# Redesigning a nanobody against a DUF4242 protein

The target was a DUF4242 domain-containing protein from Actinophytocola sp. The site spanned a helix, a nearby strand and the loop connecting them.

Target sequence: MREAARYVSVGQVIRSYLVECYWPGVTTAAYAETVDRVAATALPADGGVRFLGSLLVPVDEVVFYRFSGQSRTDVERACTAAELPFQRVLEYVTTAPTPHPA

Starting nanobody: QVQLQESGGGLVQAGGSLRLSCAASAAISDFLVYGWYRQAPGKERAAAAAASGGGYTSAADSVKGRFTISRDNAKNTVYLQMNSLKPEDTAVYYCAAALRSNPARDYWGQGTQVTVSS

Structure prediction before any mutation:
């Protein structure tokens, strides 16, 4: 299955992205500060990039920042504006469980 | 559900100042992000200024140095201080926010009109 999960806005396709950041020596304080900067700087807007939160994986010393947007390029631009270095930007898909009638 | 209500819009002469307020039904620290967006006639809605729940702030290049976002945690209120206003700042201004607990959901106010006359 290769269909991307999407959230439709007016006349646009919204896709989901993970921004992978390898971060040796990451601390909780540095991580929290970076999350605040990304949240305030990666400005969403109608059809733009939206920061959805992040995941720190302490064992791997990697942070994944979750975004939605119309394109990978838009997400990369938002990361650059937030001074967020990254290794790669990956589109991902999710599926929601279908409600099961009782 | 979060309710947001703007106030403080109005008519002001170019070069003047105006402060918008946005009363929230939730603590500002519970927001992942909050901010002010504006929509001028015939244009798409665009961000003017934003802040994280932790207090980091940003502003669009077109208003940087003139607009300042701030908050009062005790009153659950967000502000936009607008200085050195220009006719091109004329727009409907919206307060918007997303909660840390559900960052995919936007909450929006009804908007307040700001008109800057020459």
């Amino acid at each position: 299955m290769r269909e991307a999960a999407r959230y439709v806005s007016v006349g646009q396709v919204i896709r989901s992205y993970l921004v992978e950041c390898y971060w040796p020596g990451v601390t909780t304080a540095a991580y929290a500060e970076t999350v605040d900067r990304v949240a305030a700087t990666a400005l969403p807007a109608d059809g733009g990039v939206r920061f959805l939160g992040s995941l720190l994986v302490p064992v791997d010393e990697v942070v994944f920042y979750r975004f939605s947007g119309q394109s990978r390029t838009d997400v990369e631009r938002a990361c650059t504006a937030a001074e967020l270095p990254f290794q790669r930007v990956l589109e991902y898909v999710t599926t929601a469980p279908t409600p099961h009638p009782a | 559900q979060v309710q947001l209500q703007e106030s403080g819009g109005g008519l002001v002469q170019a070069g003047g100042s105006l402060r918008l307020s946005c009363a929230a039904s939730a603590a500002i620290s519970d927001f992942l992000v909050y901010g002010w967006y504006r929509q001028a006639p015939g244009k798409e809605r665009a961000a003017a200024a934003a802040a994280s729940g932790g207090g980091y702030t940003s502003a669009a290049d077109s208003v940087k140095g003139r607009f300042t976002i701030s908050r009062d945690n005790a009153k659950n209120t967000v502000y936009l201080q607008m200085n050195s206003l220009k006719p091109e700042d004329t727009a409907v201004y919206y307060c918007a926010a997303a909660l840390r607990s559900n960052p995919a959901r936007d909450y929006w106010g009804q908007g307040t009109q700001v008109t800057v006359s020459s």

In the starting model, the nanobody's binding loops CDR1 and CDR2 lay against the target's helix around Asp36, while CDR3 met the target's strand at Arg50 and Leu52. All structures and changes in binding came from prediction, not experiment.

Each design was built on the current lead, the best nanobody up to that point. Every replacement below is in the nanobody, and residues belonging to the target are labelled as such.

## Serine 52 to histidine, tyrosine 56 to valine

These two CDR2 replacements were predicted to be very harmful. Ser52 had rested against target Asp36, and Tyr56 against target Asp36 and Arg37, but the variant could not be placed reliably. Crowding by histidine or loss of the broad aromatic ring could have been responsible.

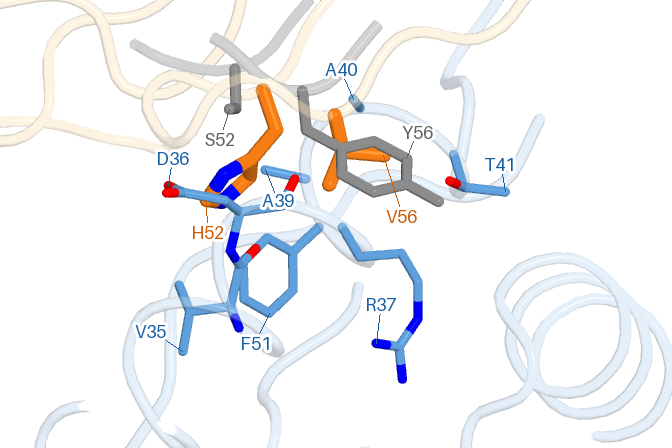
Histidine 52 and valine 56 overlaid on the earlier pose near target Asp36 and Arg37, with old side chains gray, new ones orange and target residues blue. In every panel, a dashed line is a polar contact in that particular model; some don't hold up in repeat predictions, and the text doesn't count them.

## Serine 58 to aspartate

Predicted affinity decreased sharply with aspartate at position 58 in CDR2. Serine had made a hydrogen bond to the backbone of target Ala40, and the variant had no dependable binding mode. Aspartate normally cannot donate a hydrogen bond as a hydroxyl does, which may explain the loss.

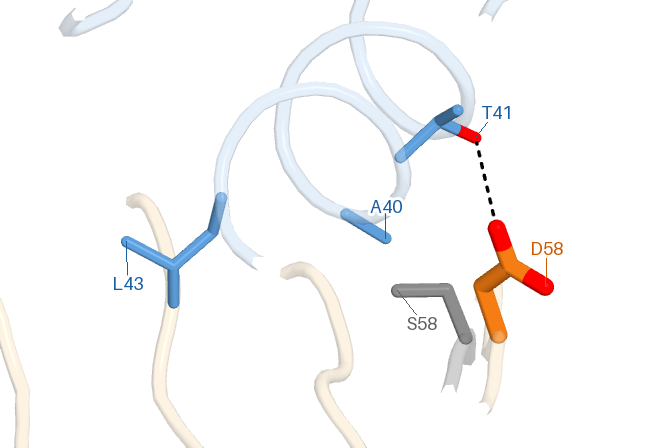
Serine 58 to aspartate, beside target Ala40, Thr41 and Leu43.

## Serine 52 to threonine, glycine 53 to serine, arginine 100 to isoleucine, alanine 104 to serine

The predicted effect of this set was strongly negative. Only Ser52 had been firmly engaged, against target Asp36. Arg100 had grazed that residue, Ala104 had grazed target Leu52, and Gly53 had lacked a consistent partner. Threonine's extra methyl may have crowded the helix, but with no trustworthy complex and several changes at once, the cause stayed open.

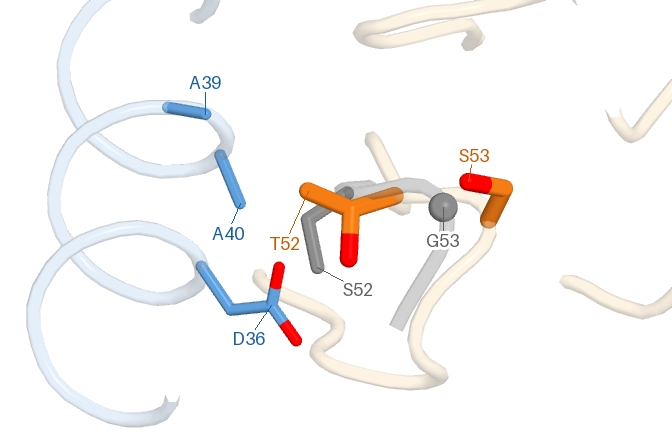
Serine 52 to threonine and glycine 53 to serine, near target Asp36, Ala39 and Ala40.

## Tyrosine 56 to aspartate

Aspartate at position 56 was expected to reduce affinity greatly. The tyrosine had covered target Asp36 and Arg37, and without it the nanobody's position became uncertain. A short carboxylate probably supplied too little packing surface, and may also have been repelled by target Asp36.

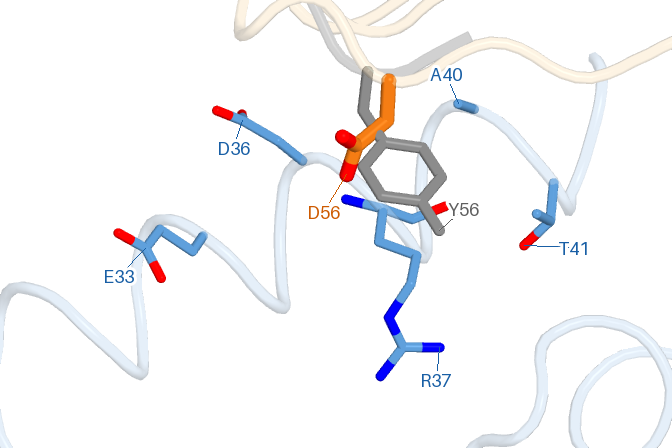
Tyrosine 56 to aspartate, with target Glu33, Asp36 and Arg37.

## Aspartate 30 to glutamate, leucine 32 to isoleucine, alanine 104 to serine, arginine 105 to tyrosine

Predicted binding was improved by these replacements, and all four were carried forward in the current lead. In CDR1, Leu32 had touched target Ala39 and Phe51, whereas isoleucine lay along target Val35, Asp36 and Ala39. In CDR3, Ser104 settled against target Leu52, which alanine had only brushed, and the unchanged Pro103 gained contact with target Phe51.

Neither Glu30 nor Tyr105 had a steady partner. A closer fit to both helix and strand was plausible, though this design alone could not apportion the credit.

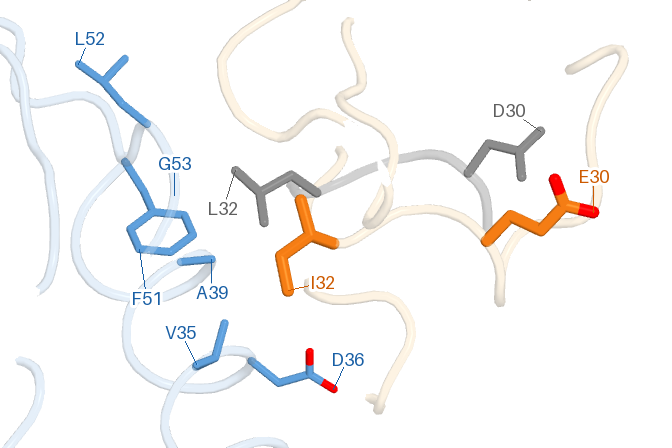
Leucine 32 to isoleucine and aspartate 30 to glutamate, with target Val35, Asp36, Ala39 and Phe51.

## Isoleucine 32 to lysine, serine 52 to tyrosine, tyrosine 56 to serine, proline 103 to histidine

This combination brought a large decrease in predicted affinity. In the current lead, Ile32, Ser52 and Tyr56 all lay on the helix, with Tyr56 also hydrogen bonding to target Glu33, while Pro103 sat on target Phe51 and Gly53. No credible complex emerged, perhaps because both halves of the interface were disturbed together.

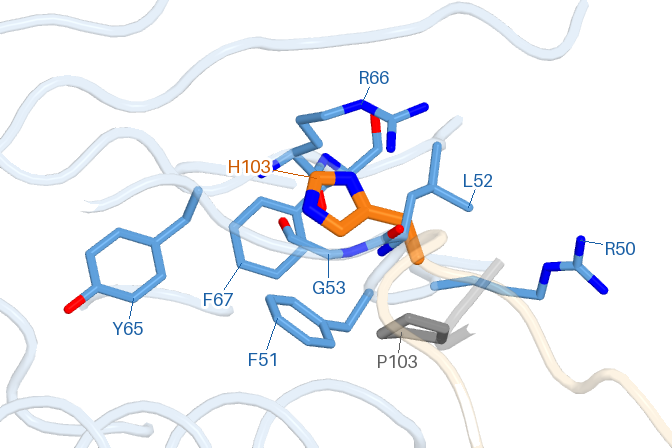
Proline 103 to histidine, overlaid on the earlier pose near target Phe51, Leu52 and Gly53.

## Alanine 59 to phenylalanine

Phenylalanine at this CDR2 position was predicted to be harmless, but it offered no clear gain and was not kept. Like alanine, it only skimmed target Pro44, suggesting that the ring had little to bury itself against. Elsewhere, Val33 gained contact with target Leu43 and the Pro103 backbone bonded to target Arg50, without evident benefit.

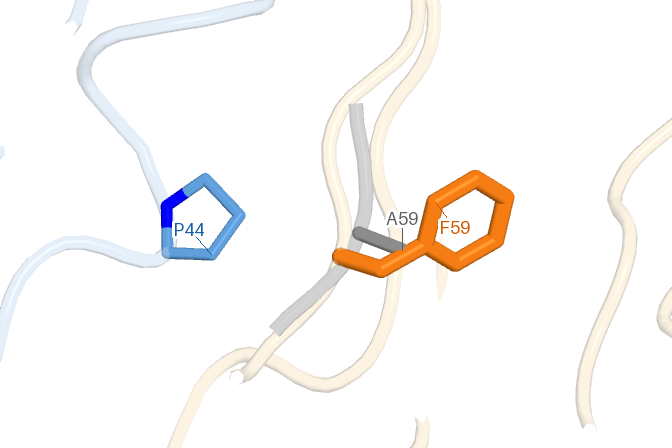
Alanine 59 to phenylalanine, near target Pro44.

## Serine 52 to histidine

On its own, histidine 52 greatly reduced predicted binding. Serine had fitted against target Asp36, whereas the histidine variant found no convincing placement. With Tyr56 intact this time, the result suggested that there was too little room for a ring beside the helix.

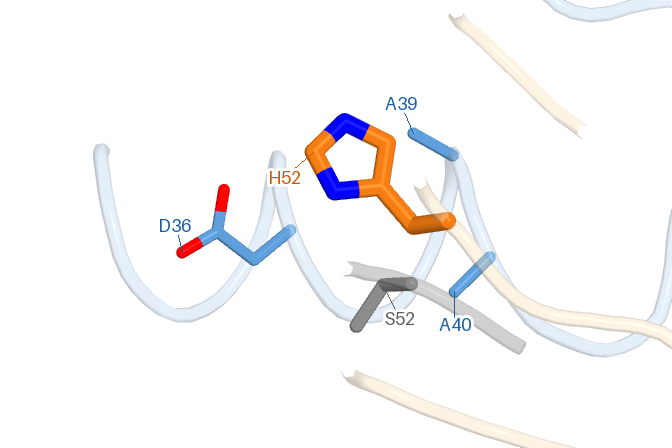
Serine 52 to histidine, beside target Asp36, Ala39 and Ala40.

## Tyrosine 56 to methionine

Methionine at position 56 was predicted to be highly harmful. Tyrosine had lain across target Glu33, Asp36 and Arg37 and hydrogen bonded to the glutamate, but the variant's binding mode was unresolved. Methionine is sizeable and hydrophobic, so the position probably called for something more specific: a flat ring, a hydroxyl, or both.

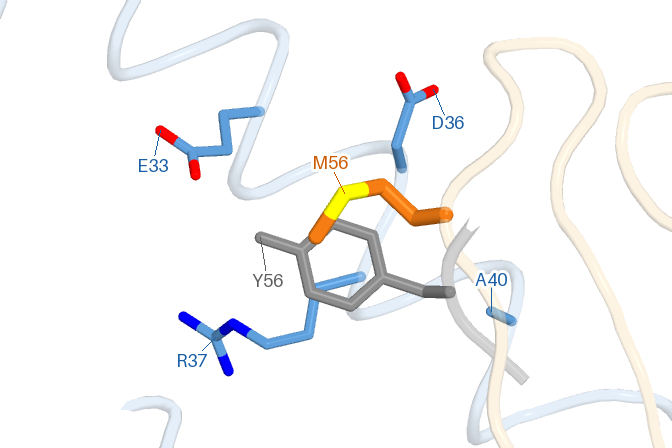
Tyrosine 56 to methionine, with target Glu33, Asp36 and Arg37.

## Tyrosine 105 to arginine

Restoring the original arginine in CDR3 had a negative predicted effect, so Tyr105 stayed. Neither side chain held a consistent contact with the target, although Ser58 lost its packing against target Pro44. The reversal supported a contribution from tyrosine, but the local contacts did not explain it.

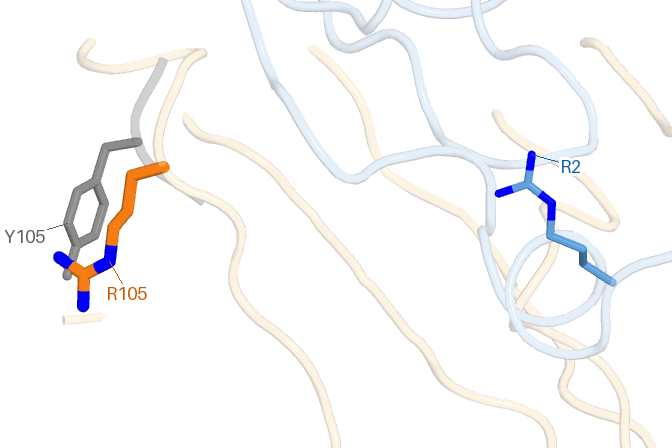
Tyrosine 105 to arginine, with target Arg2.

## Serine 52 to leucine, serine 104 to lysine

Predicted affinity decreased steeply with this pair. Ser52 had nestled against target Asp36 and Ser104 against target Leu52, and the variant could not be positioned with confidence. Both new side chains were much larger, so either might have held the surfaces apart.

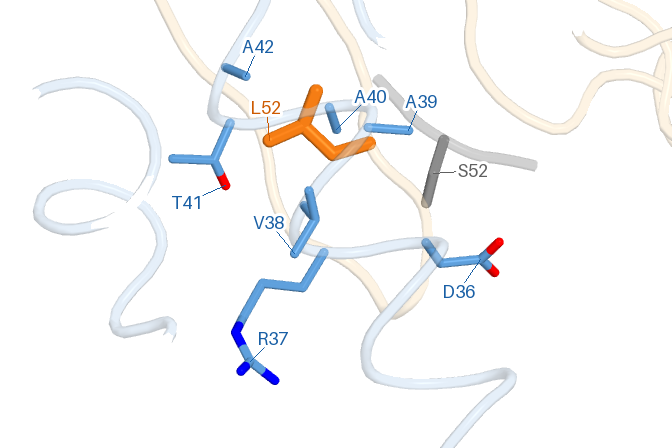
Serine 52 to leucine, overlaid on the earlier pose near target Asp36, Ala39 and Ala40.

## Glycine 54 to arginine, tyrosine 56 to methionine, serine 104 to threonine, tyrosine 105 to leucine

Together these replacements were expected to reduce affinity severely. The Gly54 backbone had bonded to target Asp36, Tyr56 had covered the helix and Ser104 had met target Leu52, while Tyr105 had no regular partner. The variant gave no reliable complex. Methionine 56 had already been damaging alone, so little could be concluded about the others.

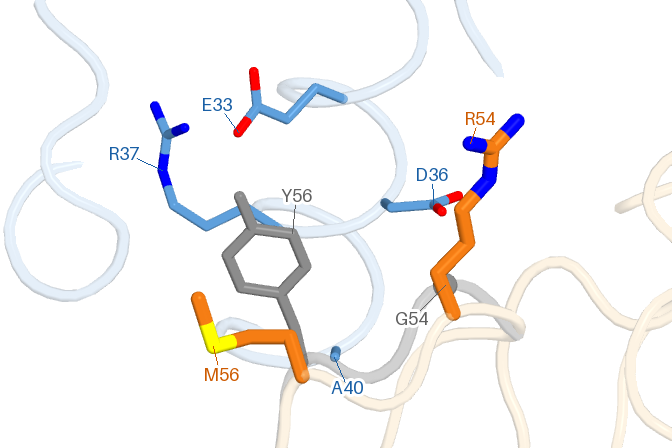
Methionine 56 and arginine 54 overlaid on the earlier pose near target Glu33, Asp36 and Arg37.

## Glycine 53 to serine, glycine 54 to serine

These CDR2 serines were predicted to be helpful, and both joined the current lead. Ser54 hydrogen bonded to target Asp36, where glycine had used its backbone. Ser53 made no lasting contact, whereas Gly53 had brushed the same aspartate.

The nanobody also shifted. Framework Glu44 gained a hydrogen bond to target Gln12 and Asp106 packed against target Arg50, while Ala47 and Ser58 left target Pro44. A hydroxyl suits a carboxylate, and replacing glycines may have steadied the loop, but neither serine was tested alone.

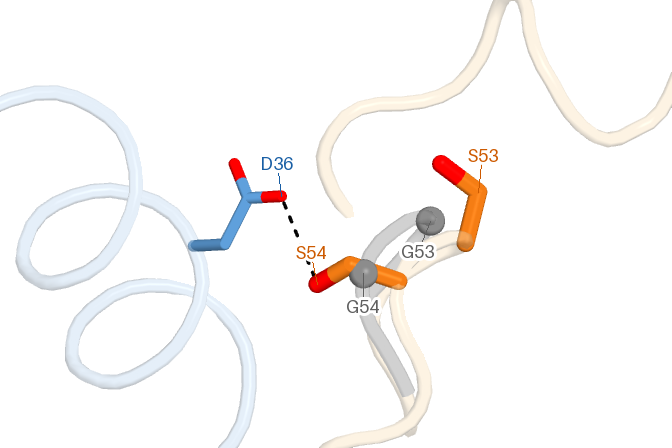
Glycines 53 and 54 to serine, beside target Asp36.

## Asparagine 102 to aspartate

Predicted binding was essentially unchanged by aspartate 102, and the current lead stood. Neither residue at this CDR3 position engaged the target consistently. A hydrogen bond that Tyr105 had by then formed with target His100 disappeared, suggesting that it mattered little.

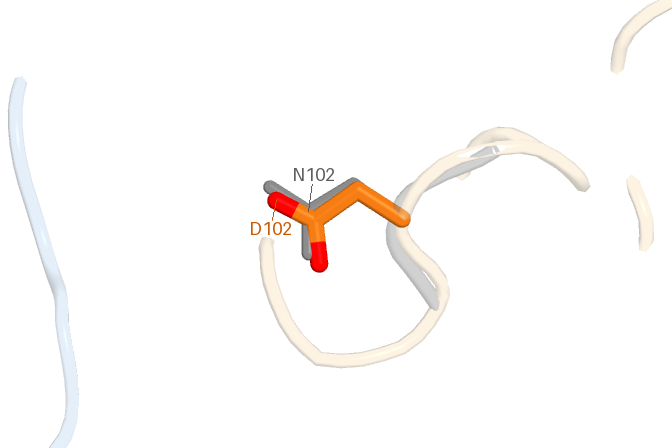
Asparagine 102 to aspartate, with no target residue close enough to draw.

## Isoleucine 32 to lysine, aspartate 106 to serine

This pair had a strongly negative predicted effect. Ile32 had rested on target Asp36 and Ala39, and Asp106 had formed a salt bridge with target Arg50. The variant had no well-defined placement. Burying a lysine charge, losing the salt bridge, or both could have been the cause.

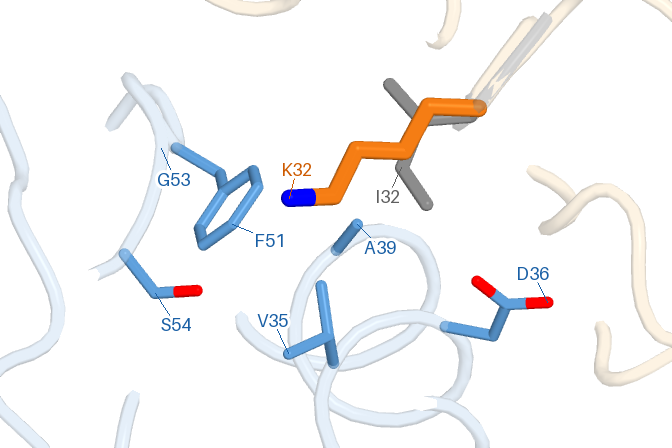
Isoleucine 32 to lysine, overlaid on the earlier pose near target Val35, Asp36, Ala39 and Phe51.

## Aspartate 106 to tryptophan

Predicted affinity increased with tryptophan at this CDR3 position, and the design became the current lead. Trp106 gave up the salt bridge but still packed against target Arg50, and added a hydrogen bond to the backbone of target Phe51. An indole offers a broad face to arginine and an NH to a backbone carbonyl, which may explain the favorable trade.

The pose shifted as well. In the framework, Tyr37 bonded to the backbone of target Val49 and Trp108 met target Arg50, while Pro103 in CDR3 gained contact with target Leu52.

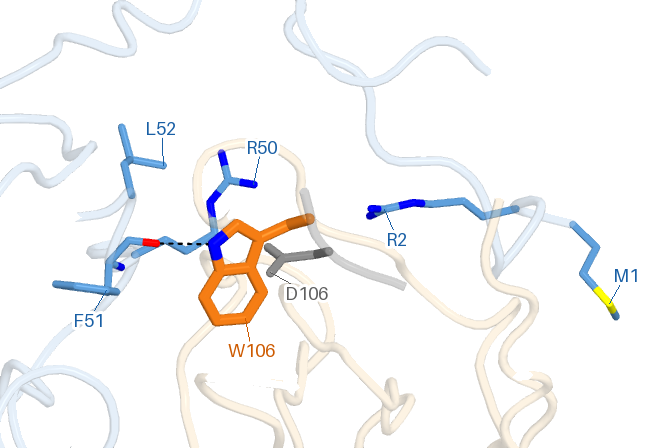
Aspartate 106 to tryptophan, with target Arg50, Phe51 and Leu52.

## The resulting nanobody

The best design overall carried Glu30, Ile32, Ser53, Ser54, Ser104, Tyr105 and Trp106. Its predicted binding was greatly improved over the start, and its interface was modelled with confidence.

Final sequence: QVQLQESGGGLVQAGGSLRLSCAASAAISEFIVYGWYRQAPGKERAAAAAASSSGYTSAADSVKGRFTISRDNAKNTVYLQMNSLKPEDTAVYYCAAALRSNPSYWYWGQGTQVTVSS

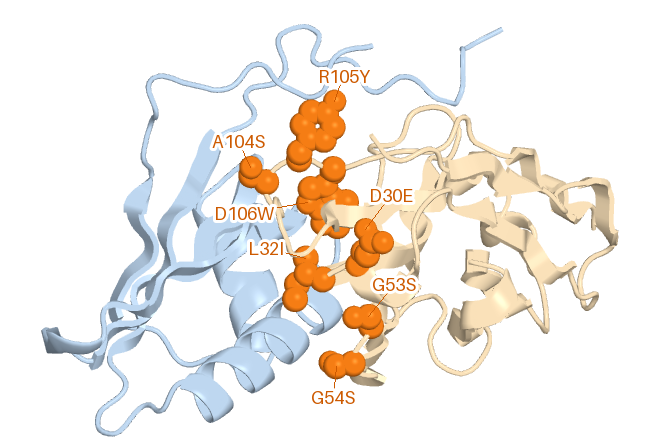
The whole final complex, with the target pale blue, the nanobody pale orange and side chains that differ from the start as orange spheres.

## What this target wants from a binder

Along the helix, the predictions favored surrounding target Asp36, with packing from Ile32, Ser52 and Tyr56, a hydrogen bond from Ser54 and a salt bridge from Arg100. Position 52 appeared to need a small side chain, and position 56 a tyrosine that could cover the helix and bond to target Glu33. At position 58, a small hydroxyl suited the backbone of target Ala40. Nonpolar Val33 and Ala47 met target Ala39 and Leu43, respectively.

Along the strand, the predictions favored compact Pro103 and Ser104 against target Leu52, and aromatic Tyr37, Trp106 and Trp108 around target Arg50. Tryptophan at 106 outperformed the seemingly natural choice of an opposite charge. Tyrosine was preferred to arginine at 105, for unclear reasons.

The predictions argued most clearly against histidine at 52, aspartate or methionine at 56, and aspartate at 58. Other enlargements at 52 and lysine at 32 were also suspect, though tested only in combinations. The replacements tried at 59 and 102, away from the main contacts, made little predicted difference.